Designing a nanobody against a sigma 54 modulation protein

The target is a sigma 54 modulation protein / S30EA ribosomal protein from Actinomycetes, possibly a single domain of it. Its site consists mainly of beta strands, with adjoining loops and part of a helix.

Target sequence: MLIQIGTDQAVHGDEALIRHFEVELATRLSRFSDHITRLDAHFSEETADDGQDRCCVLEARPAGRRTVAVSHHAGSVGEACRGAVHKLESVLESMYGRTDHRKGGDSIRHQDGHAGS

Starting nanobody: EVQLLESGGGEVQPGGSLRLSCAASGFTLRHYLMSWYRQAPGKQREWVSTITFRGSTHYAESVKGRFTISRDNAKNTLYLQMSSLRAEDTAVYYCAKATALVGGRVAESNVDYWGQGTLVTVKP

Backbone model:
């Protein structure tokens, strides 16, 4: 899964925080990594009077399927990212159901590679 | 306060064109998923088109090639350019602010705010 992160004008703490969120995105979405070829994340600042002026957008490119995009806004870049990740996880779980659990580490009934998937 | 105000609806002949506008206030629309929906008399509301933050455009099969979604970030306005209009395009058209695009469309459960709607009538 290729992860690409960009910012518009999210200035505060963006370099270190964005690198940490790249790792967090890869970790949190690792169970979907076989299904997603590309994930784009973008952080922006919005002028709003509700105090939730940070936005995170996630656009996921599932292999052979239509694009999934989610957004979330919050009072901080970290909260915006975590909210967007939760939305994306929920969408991906709905699309793929629960990721197949490893069933027995041997060759009894589970064929490795899932011929025909 | 979030508000979406559609305009530009009206009566048009088959094969004609119409441009809908949706003026947004209370948020910067370029930072969100913005969509058009429509509801014909006696039918369920259906998704028409979405533009993503990155400007990626997505369309229902029934309108692909005839409708174009766009936005003007300086005016905070969403547009739907409709051409080659048919009687089946007669509906109330809604602007929507959404939080998710899944399977190339936006489900109504992922809409935060709806506009008031603007009526488009394609005369037989």
């Amino acid at each position: 899964m290729l992860i690409q992160i960009g910012t518009d004008q999210a200035v505060h703490g963006d370099e270190a925080l964005i690198r940490h969120f790249e790792v967090e995105l890869a970790t949190r979405l690792s169970r979907f990594s076989d299904h997603i070829t590309r994930l784009d994340a973008h952080f922006s600042e919005e002028t709003a009077d509700d105090g939730q002026d940070r936005c995170c957008v996630l656009e996921a490119r599932p292999a052979g399927r239509r694009t999934v995009a989610v957004s979330h806004h919050a009072g901080s870049v970290g909260e915006a990212c975590r909210g967007a990740v939760h939305k994306l996880e929920s969408v991906l779980e709905s699309m793929y159901g629960r990721t197949d659990h490893r069933k027995g580490g041997d060759s009894i009934r589970h064929q490795d590679g899932h011929a025909g998937s | 306060e979030v508000q979406l105000l559609e305009s530009g609806g009206g009566e048009v002949q088959p094969g004609g064109s119409l441009r809908l506008s949706c003026a947004a206030s209370g948020f910067t629309l370029r930072h969100y998923l913005m969509s058009w929906y429509r509801q014909a008399p006696g039918k369920q509301r259906e998704w028409v088109s979405t533009i993503t933050f990155r400007g990626s455009t997505h369309y229902a099969e029934s309108v692909k090639g005839r409708f174009t979604i766009s936005r003007d970030n300086a005016k905070n306005t969403l547009y739907l350019q409709m051409s080659s209009l048919r009687a089946e395009d007669t509906a109330v058209y809604y602007c929507a602010k959404a939080t998710a695009l899944v399977g190339g469309r936006v489900a109504e459960s992922n809409v935060d705010y709806w506009g008031q709607g603007t009526l488009v009538t394609v005369k037989p």

Numbering runs sequentially along each chain and follows no antibody scheme. Every structure and binding outcome here is predicted; none is measured.

At the start, the binder's CDR1 loop lies against target D8, S44, E46 and H73, and CDR2 meets target H42, V57 and E59. CDR3 pairs its backbone with target A69 and S71. Each trial alters the current lead, initially this starting nanobody.

1. What do the CDR3 swaps T99Q and G104N do together? Result: predicted binding is reduced. Binder T99 shares a backbone hydrogen bond with target S71, while G104 only grazes target R66 and T67. Both swaps enlarge the residue, but the variant cannot be placed reliably, and neither can be blamed alone.

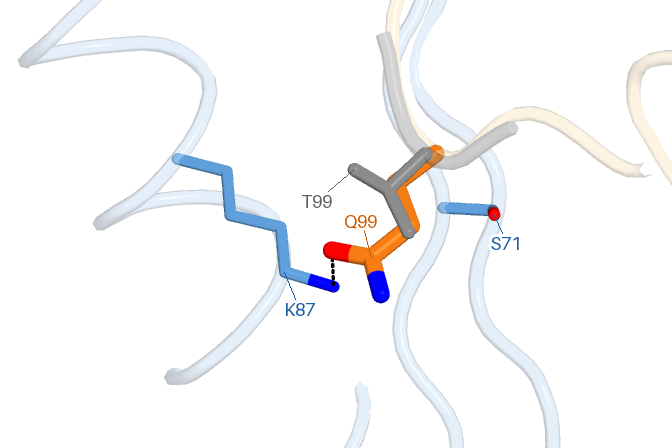
T99Q near target S71 and K87, with the old side chain gray, the new one orange and target residues blue. In every panel, a dashed line is a polar contact in that particular model; only those that persist from model to model count as bonds in the text.

2. How does L101K in CDR3 fare? Result: it ranks worse than the current lead. Binder L101 pairs its backbone with target A69, and with lysine no dependable pose emerges. Lysine could make the same backbone bond, so its charge may be what suits this spot poorly.

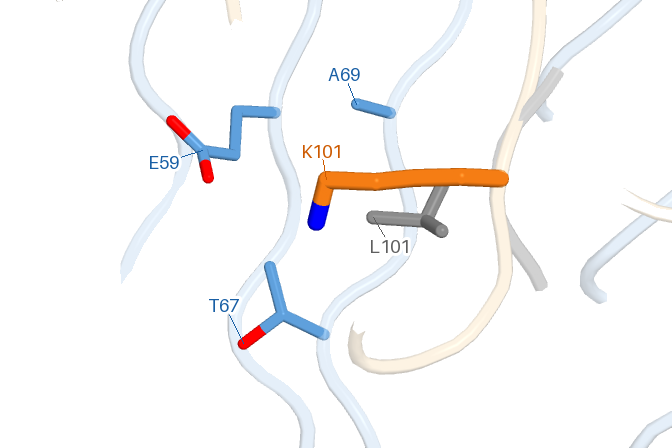
L101K beside target E59, T67 and A69.

3. What happens with R54Q in CDR2? Result: predicted binding is improved, and the variant becomes the current lead. The arginine rests against target E59 without forming a salt bridge. Glutamine keeps that packing, adds a backbone hydrogen bond to E59 and contacts target D40. A shorter, neutral side chain apparently fits better, despite the acidic neighbors.

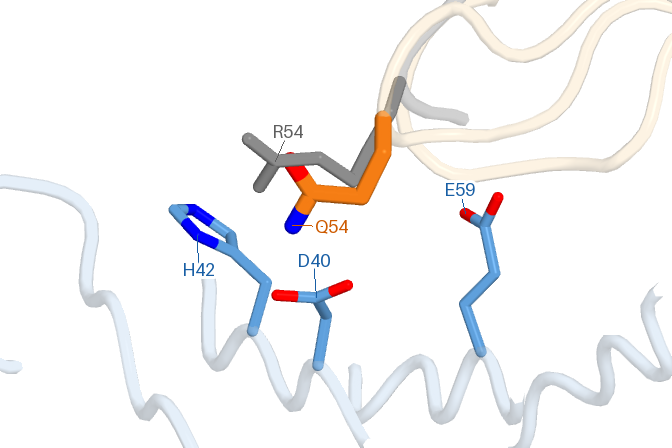
R54Q with target D40, H42 and E59.

4. What does L101D do in CDR3? Result: this is a far poorer predicted binder. In the current lead, the leucine lies against target T67 and bonds to the backbone of target A69; the aspartate variant has no trustworthy placement. Both charges fare badly here, which suggests a preference for a nonpolar side chain.

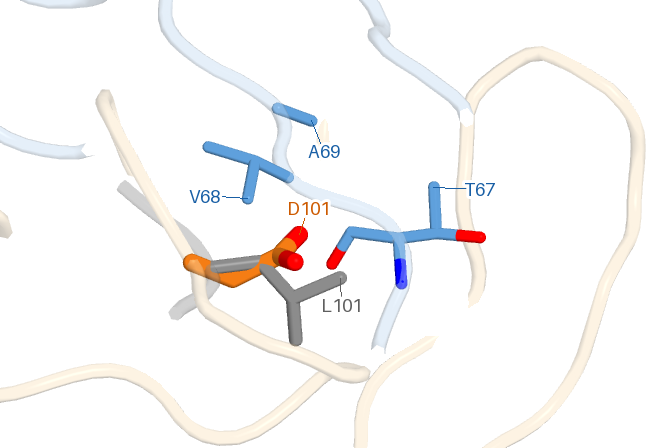
L101D alongside target T67, V68 and A69.

5. What if F53Q in CDR2 accompanies L101W in CDR3? Result: the pair ranks far worse. Binder F53 contacts target H42 and V57, and L101 contacts target T67 and A69. With one ring removed and another introduced, no convincing complex forms. Lost packing or added bulk could each be responsible.

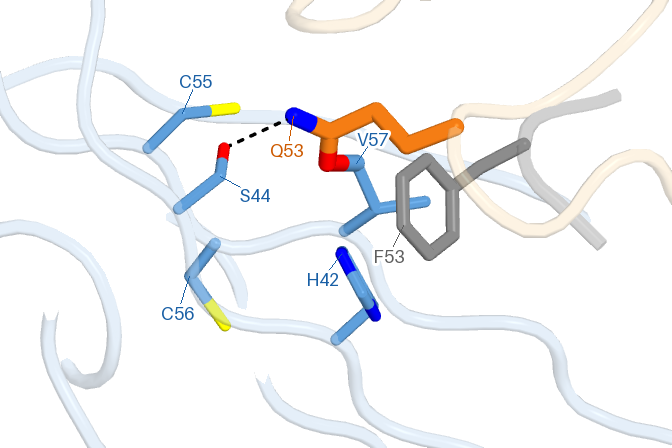
F53Q among target H42, S44, C55 and V57.

6. How does F53Q do alongside F27N in CDR1? Result: the variant is predicted to bind worse. Binder Q53 retains target H42 but loses V57, while N27 packs against target E46, which F27 only brushes. Binder T28 and H31 lose their hydrogen bonds to E46, and Y32 trades a bond to target H73 for one to E46. Either the lost hydrophobic contact or the rearranged CDR1 may matter.

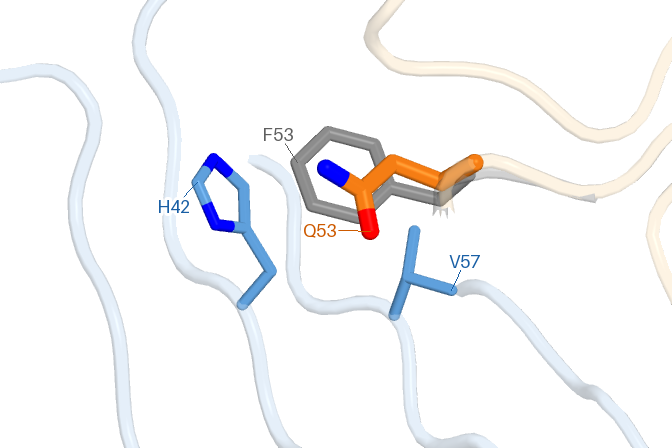
F53Q next to target H42 and V57.

7. What is the effect of S56K in CDR2? Result: predicted binding is greatly reduced. The serine makes only glancing contact with target E59 and T67, and the lysine variant cannot be positioned with confidence. A long, charged side chain may lack room here, though the contacts do not establish that.

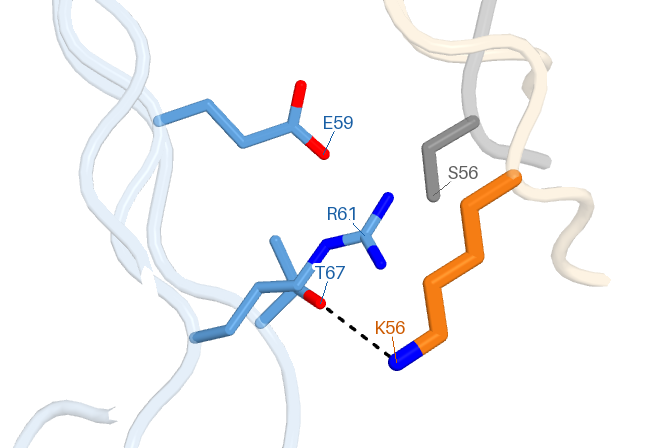
S56K near target E59, R61 and T67.

8. What comes of combining L33I in CDR1 with Q54G in CDR2? Result: the combination ranks worse. Binder L33 rests on target A69, and Q54 engages target D40 and E59. Isoleucine moves a branch nearer the backbone, and glycine removes a side chain altogether. The resulting pose is uncertain, and this trial cannot separate the two effects.

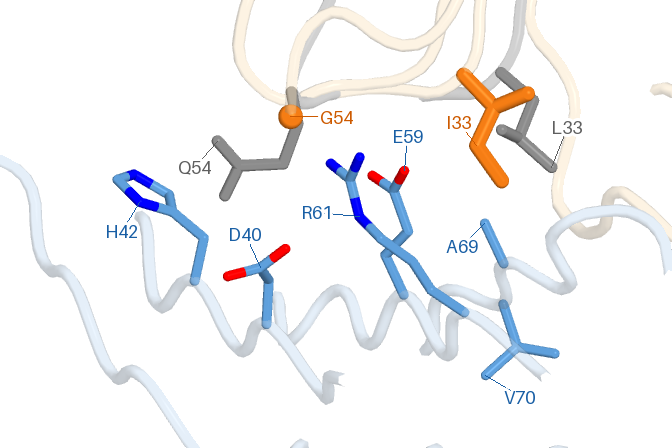
Q54G and L33I with target D40, E59, A69 and V70.

9. How do F53L in CDR2 and L101P in CDR3 fare together? Result: they give a much poorer predicted binder, with no reliable pose. Leucine replaces the ring that meets target H42 and V57. Proline lacks a backbone NH and restricts the chain, so it might disrupt the pairing with target A69, but either swap could contribute.

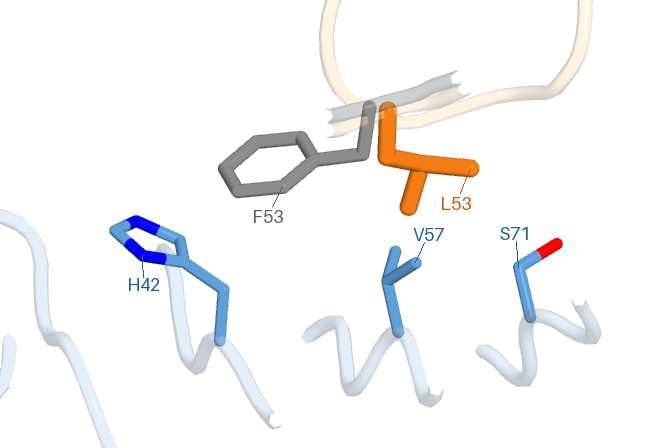
F53L laid onto the earlier design's pose, with target H42, V57 and S71.

10. What does F53W do on its own? Result: the variant is predicted to bind far worse. Phenylalanine sits against target H42 and V57, whereas tryptophan yields no credible placement. Being aromatic seems insufficient, perhaps because the double ring is too large for the space.

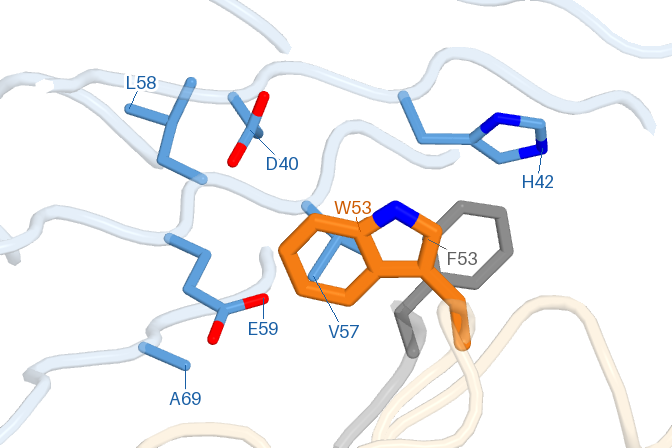
F53W amid target H42, V57, E59 and A69.

11. What follows from A98H in CDR3? Result: predicted binding is sharply reduced. The alanine scarcely reaches target S71, and the histidine variant has no settled pose. The contacts leave this unexplained; one possibility is that a larger residue distorts the base of the loop.

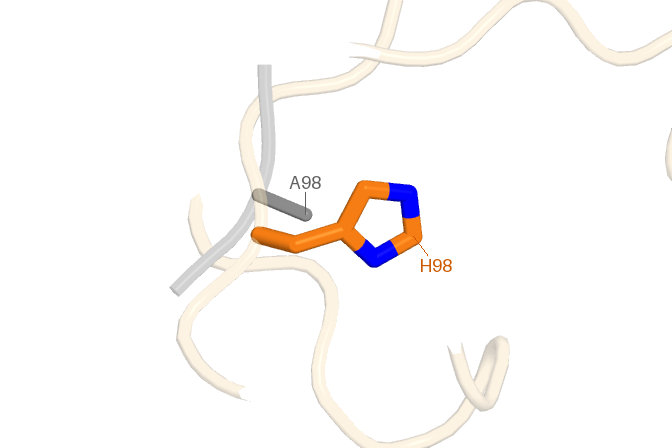
A98H, with no target residue close enough to be drawn.

12. What happens when H31Y in CDR1 joins A100I in CDR3? Result: this is a better predicted binder, and both swaps join R54Q in the current lead. Binder Y31 keeps the histidine's hydrogen bonds to target D8 and E46 and its contact with S44. It adds packing against target E46 and C55 and a backbone hydrogen bond to S71. Binder I100 settles onto target V70, which alanine only skims. CDR3 also gains contacts with target T67, V68 and K87, while binder T28 loses its bond to target E46 and binder Q54 leaves target D40. Both larger side chains plausibly fill spare space, but neither earns the credit alone.

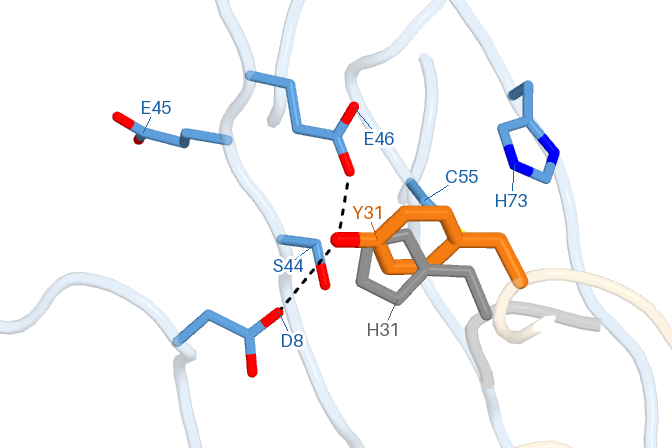
H31Y with target D8, S44, E46 and C55.

13. How does L33I in CDR1 fare by itself? Result: it ranks worse. Isoleucine keeps the contact with target A69 and adds V70, while binder Y31 gains target H42 and binder Q54 regains target D40. However, binder R30 loses its salt bridge to target D8, and Y31 loses target C55 and S71. The altered branching may shift CDR1, costing more than the new packing returns.

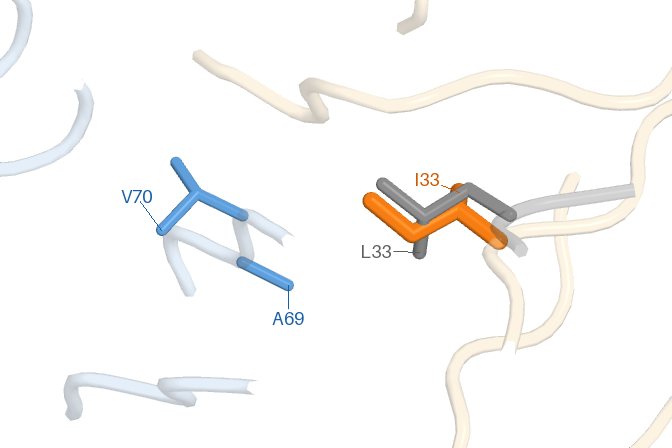
L33I beside target A69 and V70.

14. What does G103N do in CDR3? Result: predicted binding is improved, and the swap enters the current lead. Asparagine preserves glycine's backbone pairing with target T67 and adds a hydrogen bond to the backbone of target R66. Binder Q54 also returns to target D40. The small amide probably helps anchor CDR3 to this target loop.

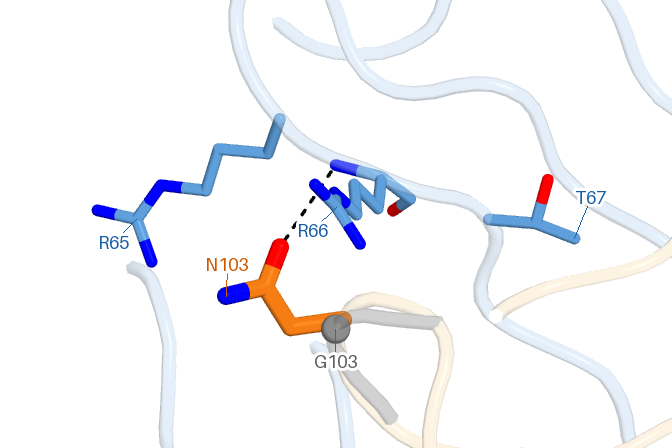
G103N near target R65, R66 and T67.

15. What if L33I is paired with H58F in CDR2? Result: the pair ranks far worse. Binder I33 still contacts target A69, and F58 lies against target R66 and T67, which histidine hardly meets. These contacts do not explain the drop. L33I alone ranks worse on an earlier lead, so H58F cannot be assigned all the blame.

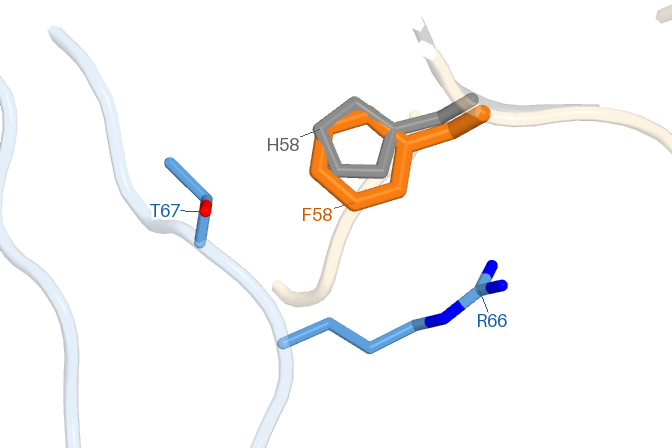
H58F next to target R66 and T67.

16. How does G104R in CDR3 fare? Result: it is predicted to bind much worse. In the current lead, the glycine pairs its backbone with target T67; with arginine, the pose is unresolved. The loop may need a tiny, flexible residue here, which would also fit trial 1, and nearby target R66 could repel the added charge.

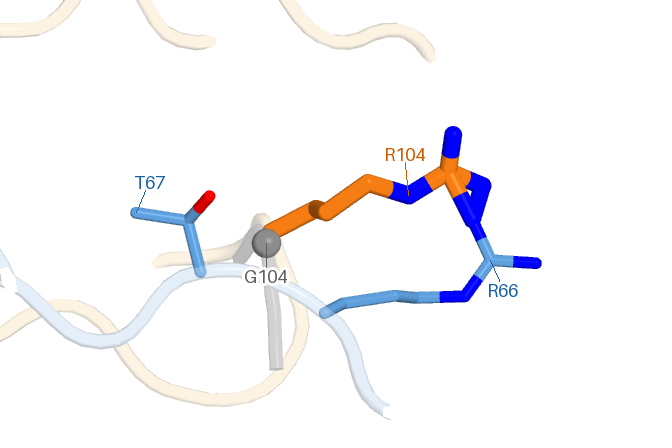
G104R beside target R66 and T67.

The best design overall comes from trial 14 and carries H31Y, R54Q, A100I and G103N. It ranks far better than the start, and its interface is predicted with moderate confidence.

Final nanobody: EVQLLESGGGEVQPGGSLRLSCAASGFTLRYYLMSWYRQAPGKQREWVSTITFQGSTHYAESVKGRFTISRDNAKNTLYLQMSSLRAEDTAVYYCAKATILVNGRVAESNVDYWGQGTLVTVKP

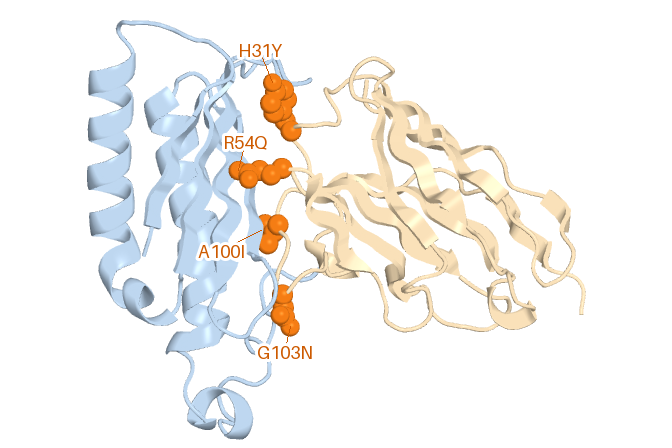
The whole final complex, with the target pale blue, the binder pale orange and side chains that differ from the start as orange spheres.

For this target, the predictions favor a CDR3 that pairs backbone to backbone with target T67, A69 and S71, through binder T99, L101, N103 and G104. Its middle is hydrophobic: I100 meets target V70, L101 covers target T67 to A69, and V102 reaches target V91 and M95 on the helix. A small amide at binder 103 suits the backbone of target R66.

In the other loops, the predictions favor neutral glutamine at binder 54, with T52, against target E59, and phenylalanine at binder 53 over target V57. CDR1 offers R30 to target D8, leucine at 33 to target A69, and tyrosine at 31 to target S44, E46 and C55, although Y31 and I100 are supported only as a pair.

The swaps to avoid on the binder are charge at 101, tryptophan at 53, isoleucine at 33, and lysine, histidine and arginine in place of the small S56, A98 and G104, respectively.